# Tuning a minibinder against a Roseivirga DUF3575 protein

The surface our binder covers is a largely hydrophobic stretch of strands and short helices, bordered by an acidic loop. It belongs to a DUF3575 domain-containing protein from Roseivirga, and the sequence may represent just one domain.

Target: MMKYLFSLYFSLLFSLNLRAQYVQEQPDSTSSNFPSFSIKYFPSHLVGHFPSHLFGAELMLNESLSLEGRYGRLIDRDVYDYDQTYYFNKSGFKSSLMLKLYMNKADLKKGAVASIFDSDGRDETFQPYLGVEFFYNQINHDRERTYKLSCGAACSYYSETVYGLTQNRWGGRLHLGFITPVAGPVFLDCSVGLGLMKWRVIADDRKPEDYEHQYGYNLEEDGGQSVIPAADLNIKVLFRIFR

Starting binder, 94 residues: SRKEKREKYKKHQKKLKELLKVLIKAAEKKIKEFEDVVEEYKDDLDDDEAVKKIKKALYRLIRDIAILLALYLIGALDNDDLIDAIVKYVKENF

This is the structural model for those sequences.
């Protein structure tokens, strides 16, 4: 009984929101026949310490608003020389959802930033947007570690081990981006995102009992969690599937 | 093996450097094309049509640079045939 009252309450709220959105006062344009669905590949995620084959899909919810989902699997590949020691045997996934607002189809006041993306110059080349992203990534890899061990009052030696890590990263970002045509049904979707993430590391490292204590913070050696900035540069190749 | 991965890494880095040289030359050409548009209209900045032409040229430059960046990033897939195809495409279209 209580669940049906809750559902009715949401239906009323949804109906009120639909009434507020029902009236379209703007004149029709041929650009309003936009594709409802697109698929994407993210070449910008082929670099970094945790490269991935990352795919996405975007569904237009109305003339200005869309939802983009993305999912990818990590590639076990060394992008940097550093990765051979500290980020090897990579596996895991990346995922996110982004709500996108296209500015050239939204009723927004002009400002200094918006003047760069003025509509009179962008009907051929640009569809600028703002986005809000929520993401979750799980990263598994190995790492080498060197321990300094004591063998007496003035005696030290080093031991090298390999151990496993799991990194869970989740958070949110705000994006500024644009879409531009390339050829036929192929477009580029580019954005820069900034935000915050929770960074949790589980280190499967069996420390020797007699190692010298290392002073300094290193989450990838000791495990733990922190809140840090999260940036993302996206260059996406998209294919618009009309209707 | 890690030794095989290191040798593959070195080979791929050499091929990426060759790709980067081709992409930089293409970018320099597109930057020059934009600079020529600015030079043509720089004394007419009070004219709305001149400003529109400079603005359109800037958008085309941004698009072209984004395409070149995407092609470089795709080269990170460590596929020699794909890198060769990218080089051919850039030389033919840029």

The binder's first helix meets the acidic region around target D76 and D81, while its second lies across the hydrophobic stretch. All structures and effects on binding here come from computation, not experiment. Each variant is compared with its parent, the best design up to that point. Mutations are always in the binder, and the residues they contact are the target's.

## K5F and L73E

Binder K5 forms a salt bridge with target D76, and L73 nestles against P43, S44, V47 and I235. This variant is predicted to bind far worse. It cannot be placed reliably, so its contacts are unknown. Burying a carboxylate among hydrophobic residues is probably costly, though the salt bridge is sacrificed too.

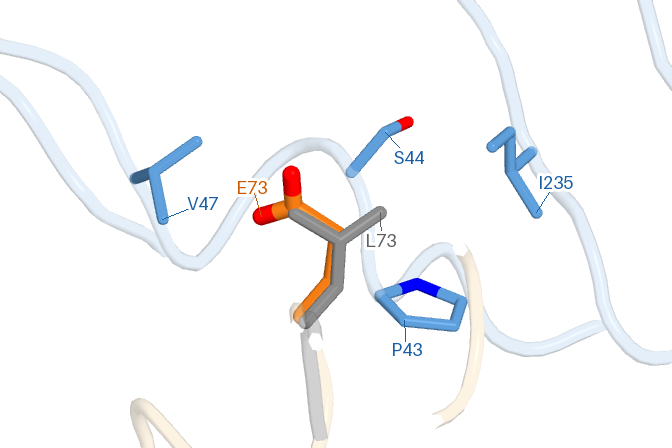
L73E laid onto the parent's pose near P43, S44, V47 and I235, with the old side chain gray, the new one orange and target residues blue. In every panel, a dashed line is a polar contact in that particular model; only those that persist from model to model count as bonds in the text.

## R2F and K5Y

R2 pairs with target E144 and hydrogen-bonds to the Q84 backbone, while K5 pairs with D76. Predicted affinity turns out much lower, and no trustworthy pose emerges. Neither aromatic can form a salt bridge, so helix 1 may lose its attraction to the acidic edge.

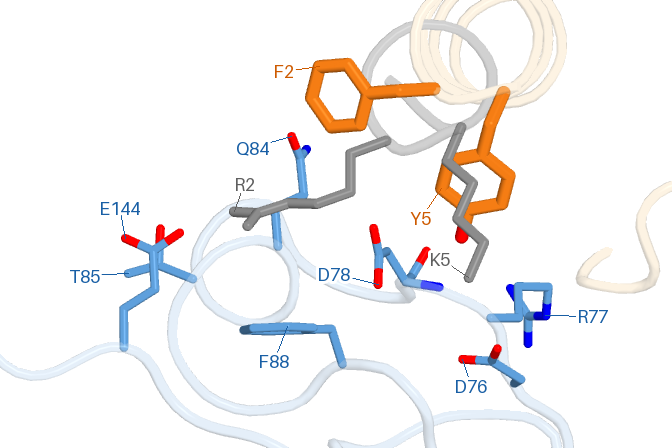
R2F and K5Y laid onto the parent's pose near D76, Q84 and E144.

## Y9I and L77M

Y9 lies against target V79, Y80 and D81, hydrogen-bonding to the D81 backbone, and binder L77 touches L46. With these mutations, the binder is expected to underperform the parent. M77 still reaches L46, but I9 touches only D78. The missing ring and hydrogen bond are the likelier cause.

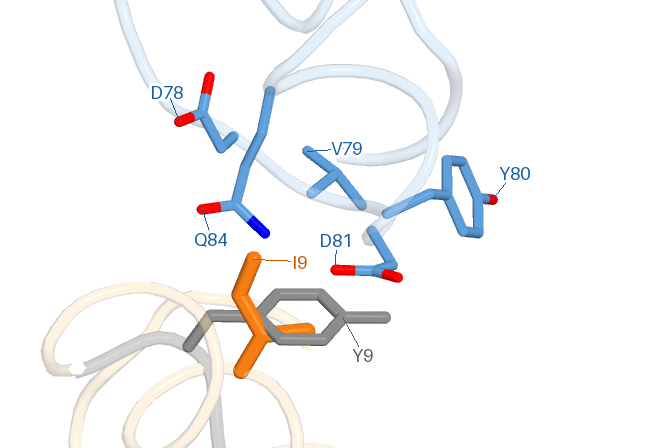
Y9I beside target D78, V79, Y80 and D81.

## R2N and L73M

R2 engages target Q84 and E144, and L73 occupies the patch around P43. The modelled grip neither tightens nor loosens appreciably, and the parent stays. N2 has no lasting contact, M73 keeps P43, S44 and I235 but not V47, and binder K55 loses its hydrogen bond to the S115 backbone. Apparently R2's contacts can be spared here, and methionine is greasy enough for the patch.

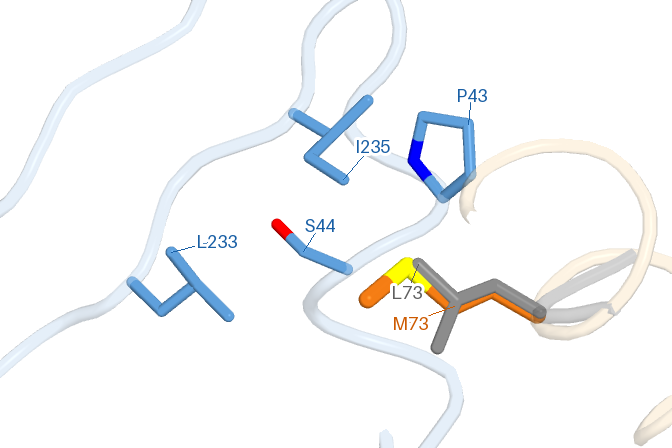
L73M near P43, S44 and I235, with the parent laid onto the new pose.

## R2M and A66G

R2 again gives up its place by target Q84 and E144, and A66 only grazes L188, C190 and I235. This variant is predicted to bind worse. M2 finds no stable partner, G66 merely brushes L188 and I235, and binder I67 loses L188. Since the previous variant tolerates losing R2, I suspect the glycine, which removes surface and tends to destabilize helices.

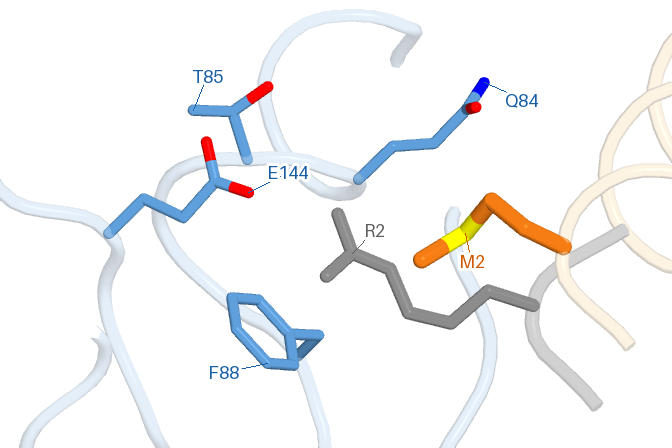
R2M near target Q84 and E144.

## R63F and I74E

R63 rests on target T180, and I74 on P43. Computed affinity drops sharply, with no dependable placement of the binder. Glutamate beside the proline looks unfavorable, but a rigid ring at 63 could also be responsible.

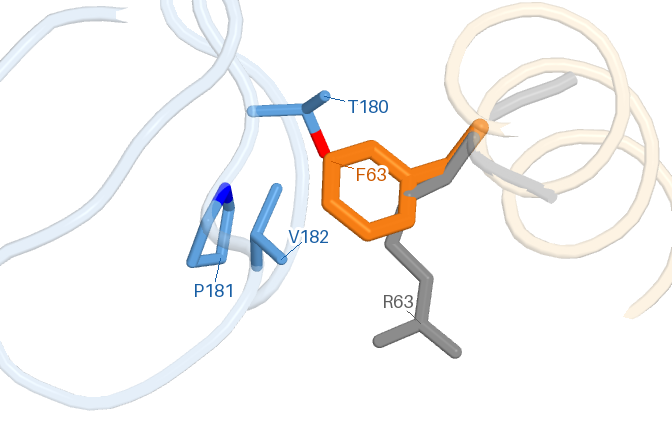
R63F laid onto the parent's pose near T180, P181 and V182.

## K5L and Q13M

K5 pairs with target D76, and Q13 skims V79. With both replaced, the binder is expected to fall short of the parent. Its pose is too uncertain to read, though losing the charge pair is a plausible cause.

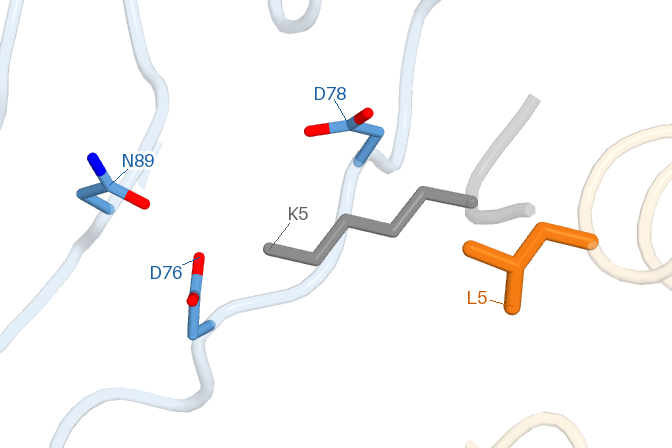
K5L laid onto the parent's pose near D76, D78 and N89.

## R2N and H12N

R2 binds target Q84 and E144, while H12 lightly touches R77. The predicted grip loosens. Neither asparagine holds a contact. R2N is tolerated alongside L73M, so either H12 matters more than its light touch suggests or L73M compensates in that variant.

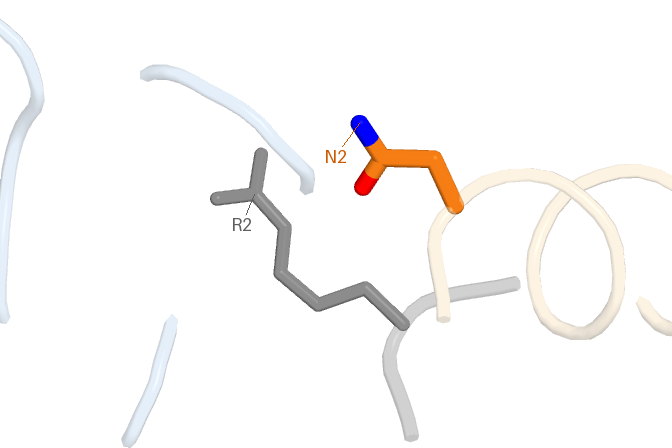
R2N with the parent laid onto the new pose and no target residue close enough to draw.

## I67G and L77F

I67 sits against target V182 and L188, and binder L77 against L46. This variant is predicted to bind far worse, and its position on the target is unresolved. Glycine probably leaves a gap and weakens helix 2, although the bulkier F77 may contribute.

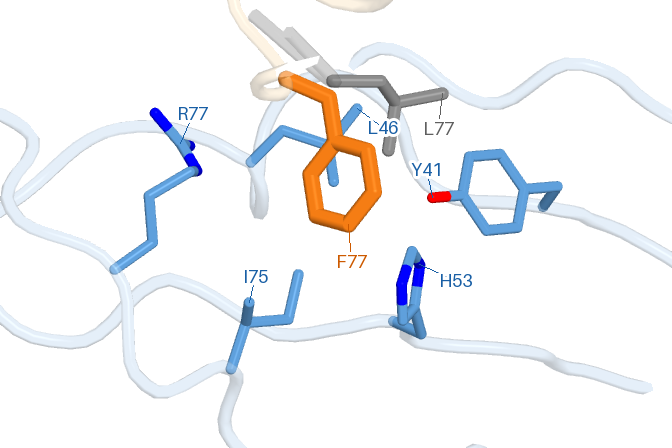
L77F laid onto the parent's pose near target Y41, L46, H53 and R77.

## K5D and I67T

K5 supplies the salt bridge to target D76, and I67 covers V182 and L188. Modelled affinity comes out lower. D5 has no persistent contact, and T67 only grazes L188. Both could hurt, since aspartate brings negative charge toward an acidic loop and threonine offers less hydrophobic surface.

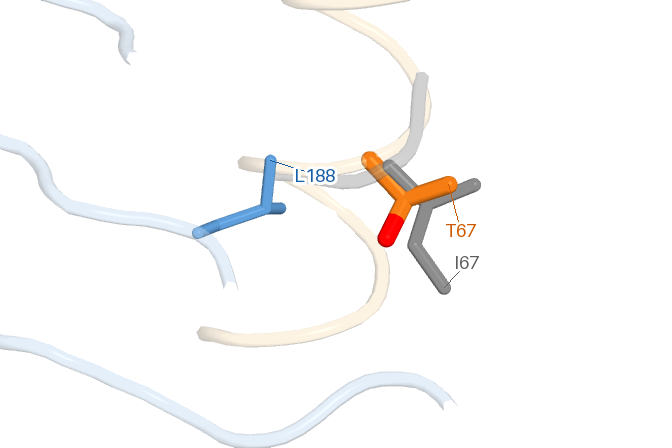
I67T beside L188, with the parent laid onto the new pose.

## A66M and L73F

A66 scarcely reaches target L188, C190 and I235, whereas L73 is well seated on P43, S44, V47 and I235. With this pair, the binder is expected to outbind the parent, and both mutations are carried forward. M66 now presses against F178 and C190, and F73 keeps the leucine's partners. The larger side chains probably fill the interface more completely, though their shares cannot be separated.

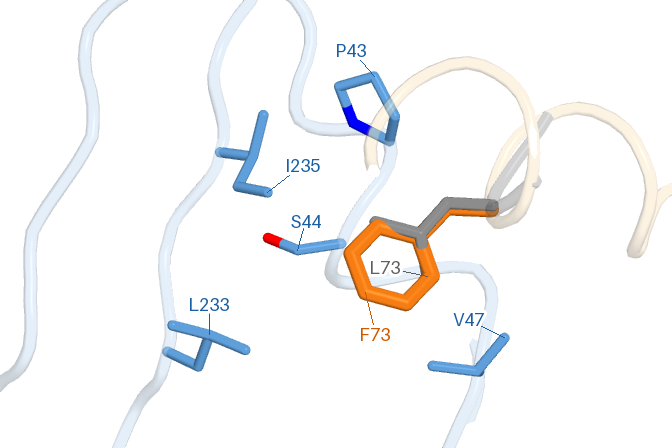
L73F among P43, S44, V47 and I235, with the parent laid onto the new pose.

## E28S and E35G

Neither glutamate, both in helix 1, has a consistent contact with the target. The computed grip is essentially unchanged, so the parent stays. The replacements make no lasting contact either, which probably explains the tolerance. Elsewhere, binder K55 gains a hydrogen bond to the D118 backbone without evident benefit.

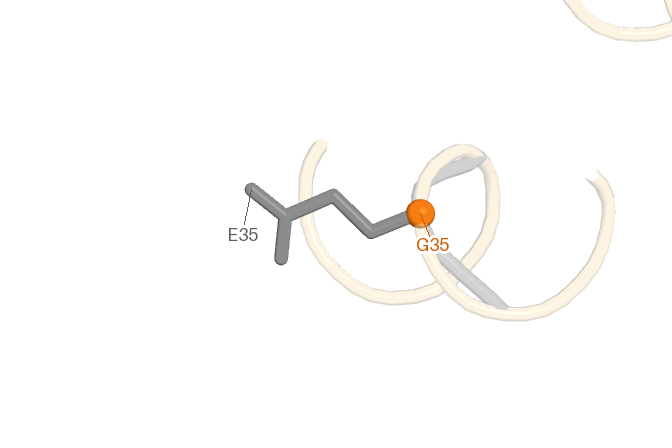
E35G with the parent laid onto the new pose and no target residue close enough to draw.

## I62L and F73L

I62 lies against target F126 and F178, and F73 against P43, S44, V47 and I235. This variant is predicted to bind worse. Both leucines keep the same partners, but the pose shifts. Side-chain shape may matter at either position, and because I62L accompanies the reversion, the value of F73 alone remains open.

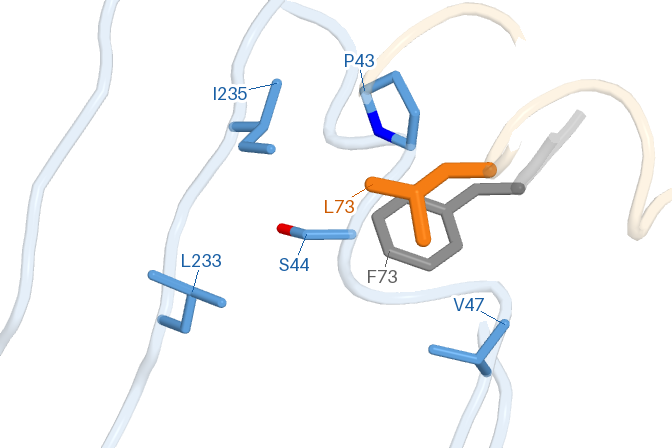
F73L among target P43, S44, V47 and I235.

## K55R and Y59F

In this parent, K55 brushes target S115, I116 and D118. Y59 hydrogen-bonds to the I116 and D118 backbones and touches I116, F117, S119 and F126. Predicted affinity stays about level, and the parent is retained. R55 settles against S115, while F59 keeps I116 and F126 without the hydrogen bonds. The ring may matter more than the hydroxyl, unless R55 offsets a loss.

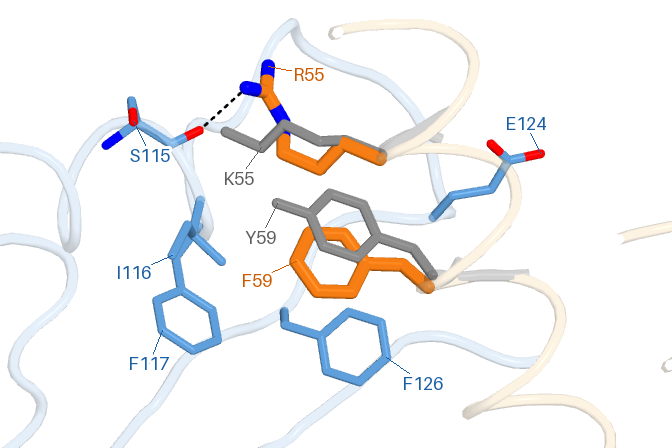
K55R and Y59F near S115, I116 and F126, with the parent laid onto the new pose.

## I74F and D81E

I74 touches target P43, while the binder's own D81, in helix 3, has no regular partner on the target. With these mutations, the binder is expected to outperform the parent, and both are kept. F74 spans Y41, P43 and V237, and binder L58 gains contact with I116. Since E81 also stays clear of the target, the ring's wider hydrophobic reach is the likelier explanation, though it is not tested alone.

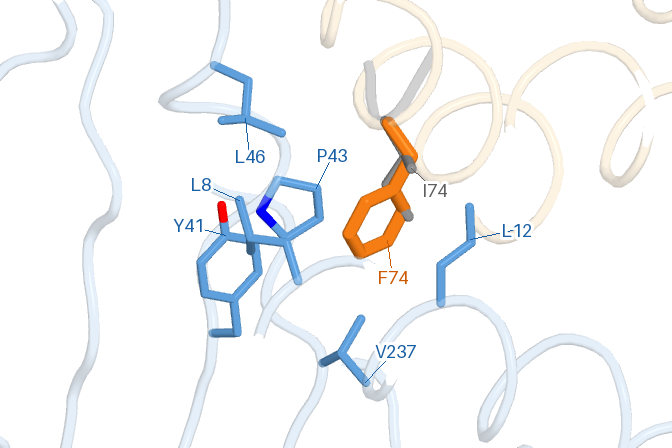
I74F near Y41, P43 and V237, with the parent laid onto the new pose.

## R2Y and R63I

R2 pairs with target E144, and R63 leans on T180. The modelled grip loosens greatly, and the pose is unreliable. Both variants that replace R63 fare very badly, hinting that its length or charge matters, but so do both with an aromatic at 2.

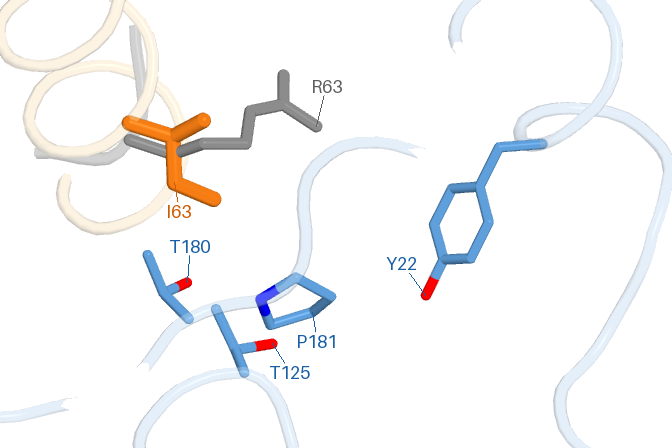
R63I near target T180 and P181.

## The best design

The best design carries A66M, L73F, I74F and D81E. It is predicted to bind far better than the start, with a confidently modelled interface.

Final binder: SRKEKREKYKKHQKKLKELLKVLIKAAEKKIKEFEDVVEEYKDDLDDDEAVKKIKKALYRLIRDIMILLALYFFGALDNDELIDAIVKYVKENF

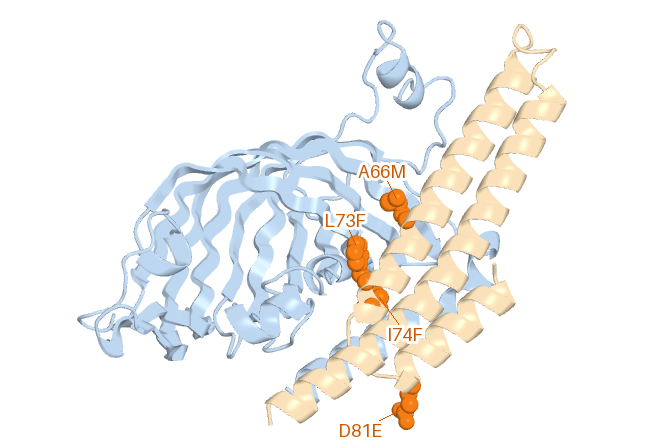
The final complex, with the target pale blue, the binder pale orange and side chains that differ from the start as orange spheres.

## What this target wants

The predictions favor substantial hydrophobic side chains along binder helix 2: methionine at 66 against target F178 and C190, phenylalanine at 73 on P43, S44, V47 and I235, and phenylalanine at 74 across Y41, P43 and V237. Around these, they favor keeping I62 on F178, I67 on V182 and L188, R63 on T180, and an aromatic at 59 near I116 and F126. Binder L69 and A76 also contact the target but are never varied.

On helix 1, they favor Y9 against target Y80 and D81. They also favor lysine at 5, since every variant replacing it fares worse, even though its salt bridge is not among the final contacts. R2 reaches target E144 but can be spared in at least one setting.

The changes to avoid are acids at 73 or 74, glycine at 66 or 67, threonine at 67, hydrophobic replacements for R63 and aromatics at 2. Each is tested only alongside another mutation, so these cautions are inferences from paired predictions.